# Side-chain choices in a minibinder against glutamyl-tRNA amidotransferase

A binder for this site on a Moraxellaceae glutamyl-tRNA amidotransferase faced a mixed surface, where aliphatic side chains lay among carboxylates, amides and exposed loop backbone. Covering nonpolar groups is favorable, but burying their polar neighbors costs energy unless new partners replace the displaced water.

Target sequence: MSLKDTLNDTIKSAMKAREMDTVKVLRNVQAAIKKVEIDSQTELGDTAILELLQKQIKQRQESLEIYTANGREDLANKEQFEIDTISQFLPAQLDEAELVAIIKATILATEAQGMKDMGKVMNAVKEQTVGLADPAVISGLVKQALTA

Starting binder: MREELARRLRDQLYALEELGVDMGKYRETVAEALNSPNVNLLFVLAEVIRRGVIRALGVPEEEADERYRELIERVRRKYGQ

This is the structural model for those sequences.
Amino acid sequence: MSLKDTLNDTIKSAMKAREMDTVKVLRNVQAAIKKVEIDSQTELGDTAILELLQKQIKQRQESLEIYTANGREDLANKEQFEIDTISQFLPAQLDEAELVAIIKATILATEAQGMKDMGKVMNAVKEQTVGLADPAVISGLVKQALTA
Amino acid sequence: MREELARRLRDQLYALEELGVDMGKYRETVAEALNSPNVNLLFVLAEVIRRGVIRALGVPEEEADERYRELIERVRRKYGQ
């Protein structure tokens, strides 16, 4: 079953359960997929849809940060709900070993040399793993990787 | 999807090699990731390595995506047959 099919089935189930906030979020995701398909005159496969889902989550994470910084908890909570809703379509969460692999690659890609670069590495890892890992776990693992 | 991501990662390693980057630790990390059943690991790793390739290219941000695409296409032609 494709991601597109799973999305459709989830919308149908949410409509039956009258979870209309979920329906609204997922229909917006469907619209984003359709827009890309129309603009490119191609049908998106699962890999392209995963890329789009991560982009949708990242955009909402950016809004969440702005709303939080401006004291708009009502809007920040809405963004968090949408992030959580979209994240359920990502495959499995990342375990510690998988996060360590990402952190090692990030250290290489940013040319980080030690604890002076911890903030740079943490920000890059957190940005790439929104919806896939706990930020607190990431922080501990980055510190360990830079001091080992 | 996993097969496509694995090919993307391989192309990225060749791209780093073309740019003169020491690939040893990148190759180890990719090899370990390919043993994972979690497709999200491969997807995220490919994005991280893409940023590493762009950094190694050393071009202005507005050129980065095009230059990256050209490099990937070149390594694909050279090593993908």
């Amino acid at each position: 079953m494709s991601l597109k099919d799973t999305l459709n089935d989830t919308i149908k189930s949410a409509m039956k359960a009258r979870e209309m906030d979920t329906v609204k979020v997922l229909r917006n995701v469907q619209a984003a997929i359709k827009k890309v398909e129309i603009d490119s005159q191609t049908e998106l496969g699962d890999t392209a849809i995963l890329e789009l889902l991560q982009k949708q989550i990242k955009q909402r994470q950016e809004s969440l940060e702005i709303y939080t910084a401006n004291g708009r908890e009502d809007l920040a909570n809405k963004e968090q709900f949408e992030i959580d809703t979209i994240s359920q379509f990502l495959p499995a969460q990342l375990d510690e070993a998988e996060l360590v692999a990402i952190i090692k690659a990030t250290i290489l890609a940013t040319e980080a040399q030690g604890m002076k670069d911890m903030g740079k590495v943490m920000n890059a890892v957190k940005e790439q793993t929104v919806g896939l890992a706990d930020p607190a776990v990431i922080s501990g693992l980055v510190k360990q990787a830079l001091t080992a | 999807m996993r097969e496509e991501l694995a090919r993307r990662l391989r192309d990225q390693l060749y791209a780093l090699e073309e740019l003169g980057v020491d690939m040893g630790k990148y190759r180890e990390t990719v090899a370990e990731a390919l043993n994972s059943p979690n497709v999200n690991l491969l997807f995220v790793l490919a994005e991280v390595i893409r940023r590493g390739v762009i950094r190694a290219l050393g071009v202005p941000e507005e050129e980065a995506d095009e230059r990256y695409r050209e490099l990937i296409e070149r390594v694909r032609r050279k090593y993908g047959q």

All structures and binding effects described here were computed and would need testing by experiment.

The starting binder had 81 residues and met the target through three helices, its N-terminus and the loop before helix 3. It served as the first running best.

1. Arg8Asn/Lys25Ile/Asn38Leu ranked far worse than the start. Binder Arg8 had formed a salt bridge with target Glu51, Lys25 had rested on target Leu108, and Asn38 had hydrogen-bonded to target Glu98 and the backbone of target Ala92 and Gln93. Losing these polar partners may have mattered, but the variant could not be placed reliably.

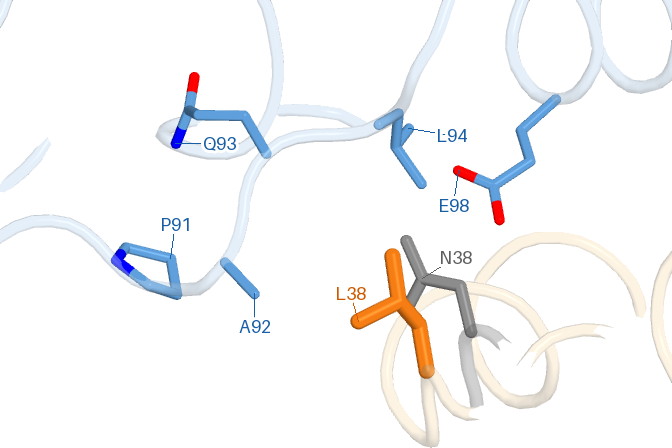
Asn38Leu is shown near target Ala92, Gln93 and Glu98, with the old side chain gray, the new one orange and target residues blue. The close-ups each come from a single predicted structure, whose polar contacts are dashed; only those that persist from model to model count as bonds in the text.

2. Phe43Tyr/Val44Lys ranked about level with the start and was not kept. In helix 3, tyrosine gave up phenylalanine's packing on target Leu50, Glu51 and Gln54, while lysine exchanged target Ile102 for Leu132. New packing elsewhere, including binder Leu41 against target Leu94, may have compensated.

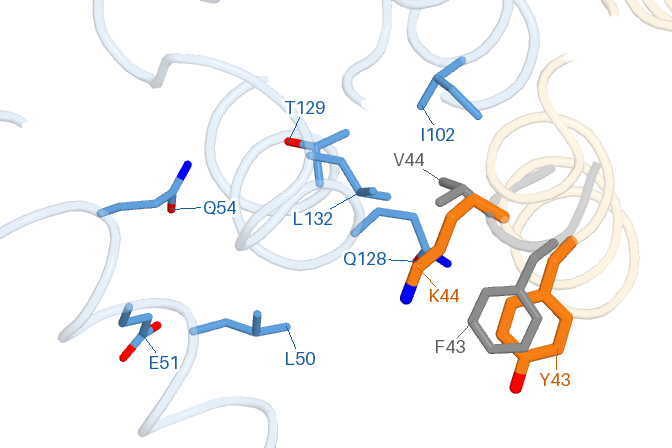
Phe43Tyr/Val44Lys is shown with target Leu50, Glu51, Gln54, Ile102, Gln128 and Leu132.

3. Asn38Met/Val44His underperformed the start badly in silico and yielded no dependable pose. Methionine lacked the amide that had bonded to the target backbone, and histidine put a polar ring where valine had met target Ile102 and Gln128. Either could have been responsible.

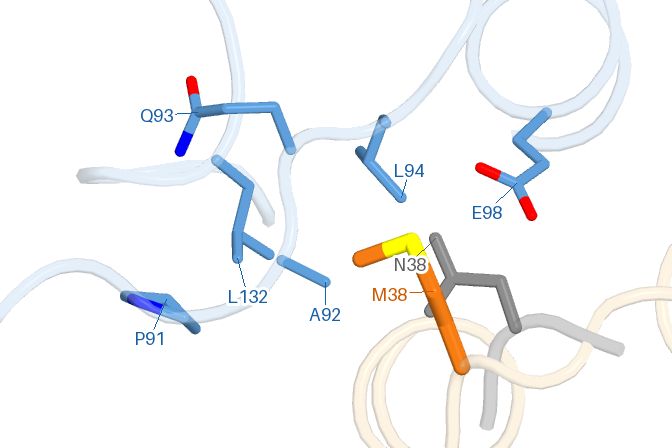
Asn38Met is shown beside target Ala92, Gln93 and Glu98.

4. Met1Lys/Glu4His ranked better and became the running best. Near the binder's N-terminus, Met1 had lain against target Asp46 and Thr47, and Glu4 had hydrogen-bonded to that threonine. Neither replacement held a steady contact, so the contacts did not explain the gain.

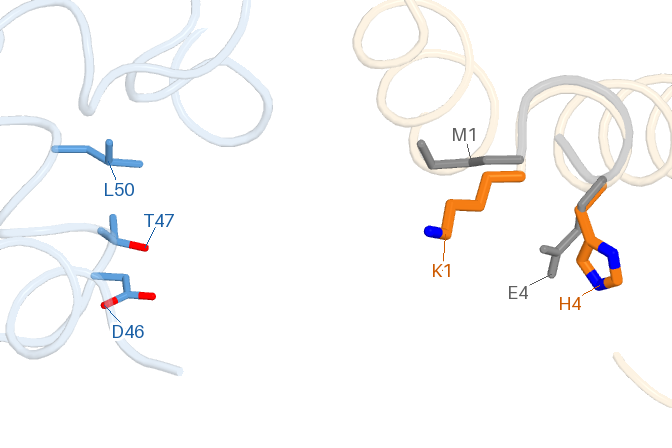
Met1Lys/Glu4His is shown with target Asp46, Thr47 and Leu50.

5. Lys1Met/Glu47Gln was predicted to bind more weakly than design 4. Methionine recovered its packing on target Asp46 and Thr47, while Gln47 in helix 3 only grazed target Glu51 and Gln128. Binder Thr29 left target Ala101, but other contacts formed, leaving the cause unclear.

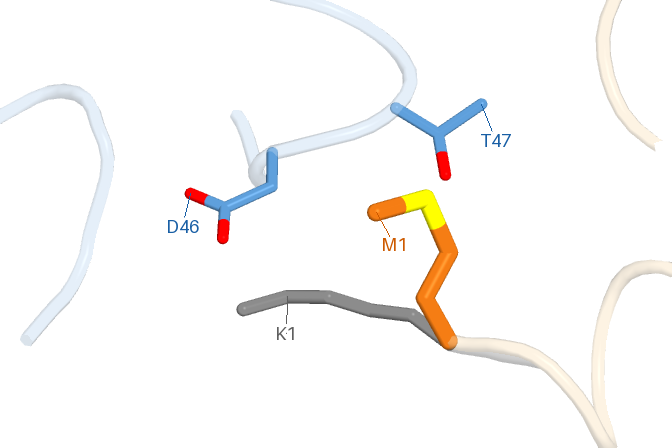
Lys1Met is shown near target Asp46 and Thr47, with the old binder laid onto the new pose.

6. Asn40Leu/Arg55Lys ranked worse than design 4. Early in helix 3, leucine added packing on target Leu94 but forfeited asparagine's hydrogen bond to the backbone of target Ala92. Binder Asn38 also lost its bond to target Gln93. Lysine preserved arginine's packing on target Thr110 and Glu111, so position 40 seemed the likelier cause.

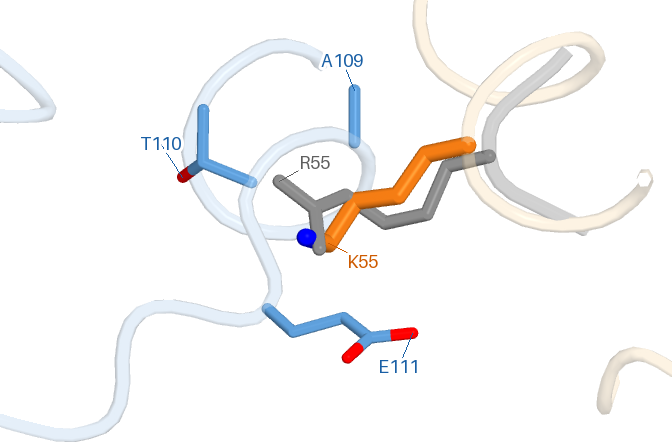
Arg55Lys is shown beside target Ala109, Thr110 and Glu111.

7. Lys25Glu/Leu41Lys/Glu47Asp was predicted to destabilize the complex greatly, and no reliable pose emerged. Binder Leu41 had packed against target Glu98 and Ile102. Burying a charge beside that isoleucine could have been costly, although the other edits were not ruled out.

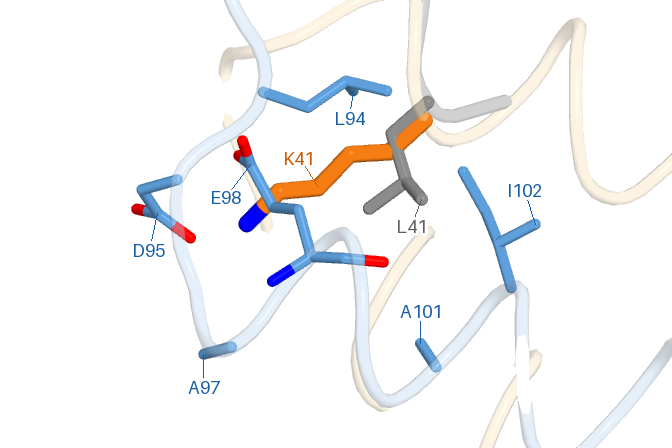
Leu41Lys is shown near target Glu98, Ala101 and Ile102, with the variant laid onto the earlier design's pose.

8. Tyr26Leu/Ser36Leu/Val48Leu ranked far below design 4. Leucine could not reproduce the hydrogen bonds from binder Tyr26 to the backbone of target Ala109, or from binder Ser36 to target Glu98. At position 48, packing shifted from target Ala105 and Thr106 to Ala124 and Gln128. The new nonpolar contacts apparently did not repay these losses.

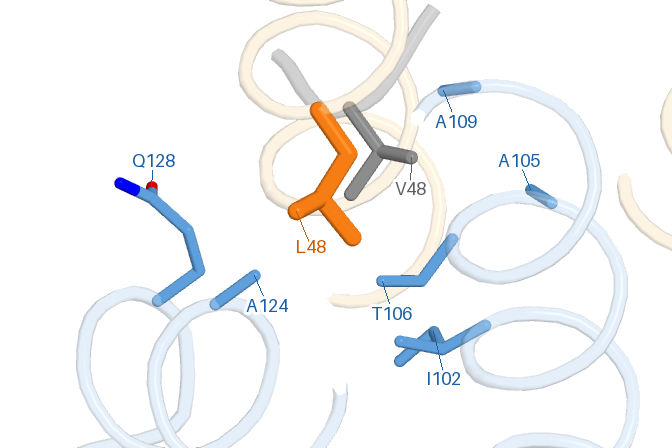
Val48Leu is shown among target Ala105, Thr106, Ala124 and Gln128.

9. With Asn40Ile/Gly52Phe, predicted binding was much weaker. Isoleucine still touched target Leu132 but lost the bond to target Ala92. Phenylalanine reached target Leu108 and Ala109, where glycine had made little contact. Its bulk may have displaced helix 2, since binder Lys25 and Tyr26 lost interactions with those same residues.

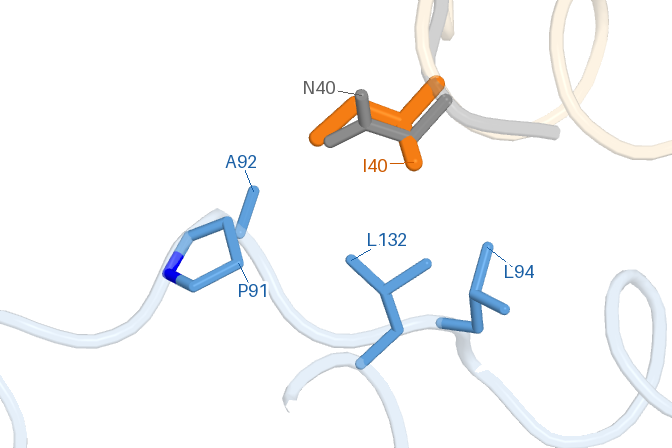
Asn40Ile is shown with target Pro91, Ala92, Leu94 and Leu132.

10. Lys1Met/Asn40Ala/Glu47Gln outperformed design 4 in silico and became the running best. Alanine surrendered the bond to target Ala92 but nestled among target Pro91, Leu94 and Leu132. Binder Met1 met target Asp46 and Leu50, and binder Gln47 hydrogen-bonded to target Gln54. Design 5 had carried the other two edits and ranked worse, which isolated Asn40Ala as the helpful change. A methyl group probably let helix 3 sit closer.

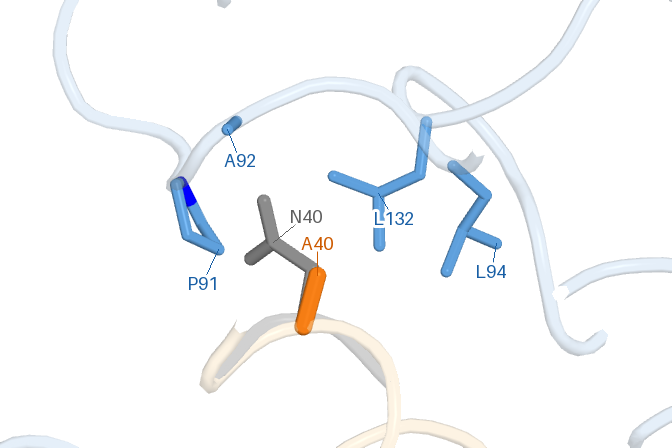
Asn40Ala is shown near target Pro91, Leu94 and Leu132, with the old binder laid onto the new pose.

11. Met23Val/Leu41Phe was predicted to bind more tightly than design 10, and both edits were carried forward. Phenylalanine retained leucine's contacts with target Glu98 and Ile102 and extended to target Ala101, while binder Leu45 joined the packing on Ile102. Position 23 in helix 2 held no steady contact before or after. The broader ring was thus the likelier contributor, though it was not tested alone.

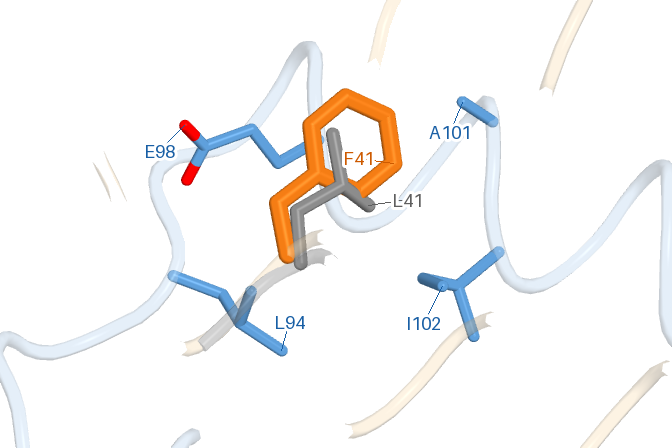
Leu41Phe is shown against target Leu94, Glu98, Ala101 and Ile102.

12. Glu32Asp/Phe43Pro ranked far worse than design 11. Binder Phe43 had spanned target Thr47, Leu50, Glu51, Gln54 and Leu132. Proline kept none of this packing and, lacking a backbone NH, may also have distorted helix 3. Binder Glu32 had merely brushed target Ala101, so its replacement probably mattered less.

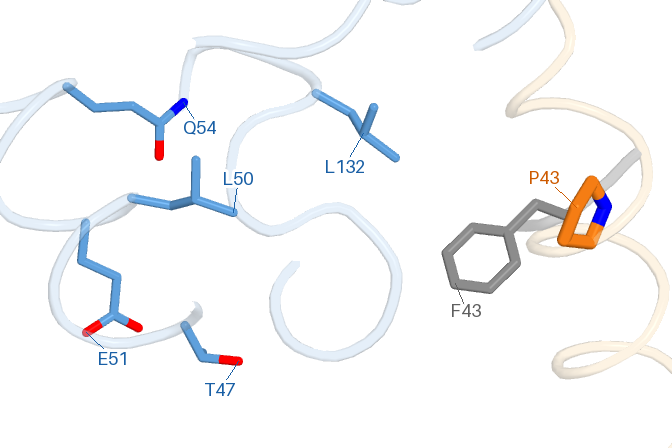
Phe43Pro is shown with target Thr47, Leu50, Glu51, Gln54 and Leu132.

13. Met1Leu/Gln47Lys left predicted binding essentially unchanged, and design 11 remained the running best. Leucine covered target Asp46 and Leu50, as methionine had, and added target Thr47. Lysine kept the hydrogen bond to target Gln54 and packed against target Gln128 instead of bonding to its backbone. Both appeared to fill similar roles to their predecessors.

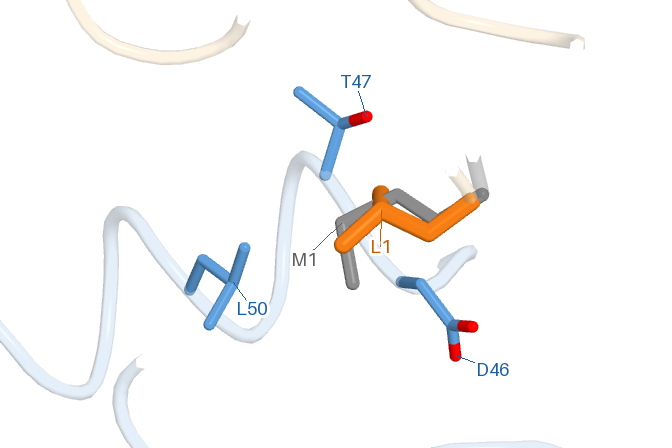
Met1Leu is shown beside target Asp46, Thr47 and Leu50.

14. Ala40Val/Phe43Leu was predicted to destabilize the complex severely. Valine added contacts with target Ala92 and Leu94, but leucine lost the ring's reach to target Thr47, Gln54 and Leu132. Binder Ser36 also lost its bond to target Glu98. Extra bulk at position 40 and less at 43 may together have unseated the helix.

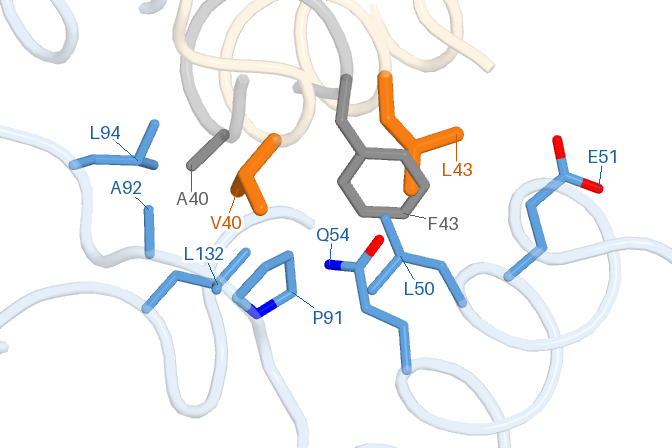
Ala40Val/Phe43Leu is shown with target Leu50, Glu51, Pro91, Leu94 and Leu132.

15. Met1Tyr/Asn38Lys underperformed design 11 by a wide margin in silico. Tyrosine kept the packing on target Asp46 and Leu50. In the loop, lysine still bonded to the backbone of target Gln93 and replaced a hydrogen bond to target Glu98 with a salt bridge. These contacts did not explain the drop, though confining a long, charged side chain may have been costly.

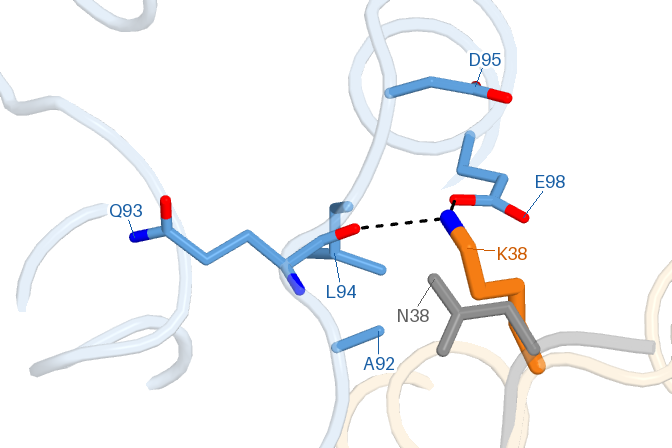
Asn38Lys is shown near target Ala92, Gln93 and Glu98.

16. His4Gln/Ser36Lys ranked on a par with design 11 and was not retained. Glutamine hydrogen-bonded to target Thr47, which histidine had hardly reached. Lysine replaced serine's hydrogen bond with salt bridges to target Asp95 and Glu98. Competition from water, or packing lost by binder Thr29 and Asn38, may have offset these gains.

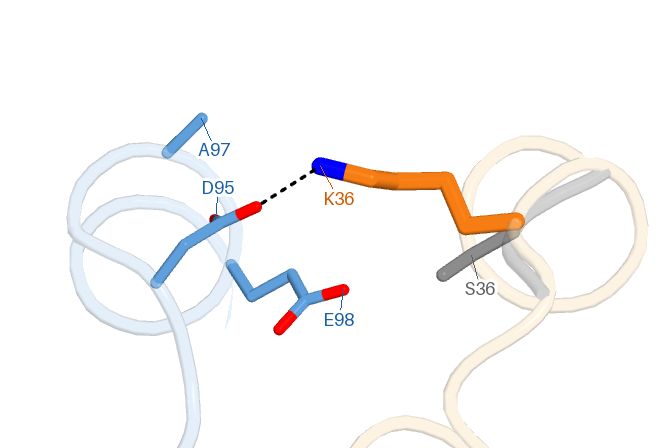
Ser36Lys is shown with target Asp95, Ala97 and Glu98.

17. His4Val/Ala40Asn ranked far worse than design 11. Position 4 stayed at the fringe of target Thr47. Asparagine restored the bond to target Ala92, but binder Val39, Phe43 and Gln47 lost contacts with target Pro91, Leu132 and Gln128, respectively. Like design 10, this suggested that close packing was worth more than that hydrogen bond.

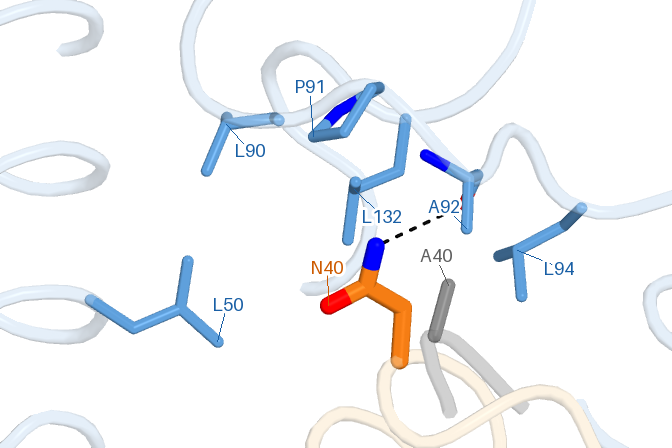
Ala40Asn is shown among target Pro91, Ala92, Leu94 and Leu132.

Design 11 was the best overall. It carried Glu4His/Met23Val/Asn40Ala/Leu41Phe/Glu47Gln, ranked far better than the start and had a confidently predicted interface.

Final binder: MREHLARRLRDQLYALEELGVDVGKYRETVAEALNSPNVAFLFVLAQVIRRGVIRALGVPEEEADERYRELIERVRRKYGQ

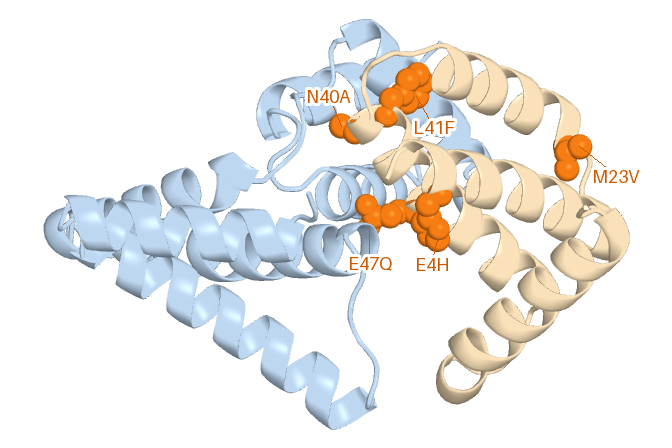
The final complex is shown with the target pale blue, the binder pale orange and side chains that differ from the start as orange spheres.

The predictions favored an interface carried by a closely seated helix 3. The clearest preference was for alanine at binder position 40, against target Pro91 and Leu132. Beside it, the best design used aromatic rings at 41, over target Ala101 and Ile102, and at 43, across target Leu50 and Gln54, although a design with Tyr43 had held level earlier. Binder Val44 and Val48 continued the packing, and position 47 accepted glutamine or lysine as a hydrogen-bond donor to target Gln54.

Around this core, the favored design kept polar partners: binder Asn38 for target Gln93 and Glu98, binder Tyr26 for the backbone of target Ala109, and binder Arg51 and Arg55 for target Glu127 and Glu111. Binder positions 1 and 4 tolerated some variation, and 36 accepted serine or lysine. The predictions disfavored designs that replaced Asn38, placed larger residues at 40, 48 or 52, put leucine at 26 and 36 or lysine at 41, or exchanged Phe43 for leucine or proline. Most of those edits came in combination, so their individual costs remained uncertain.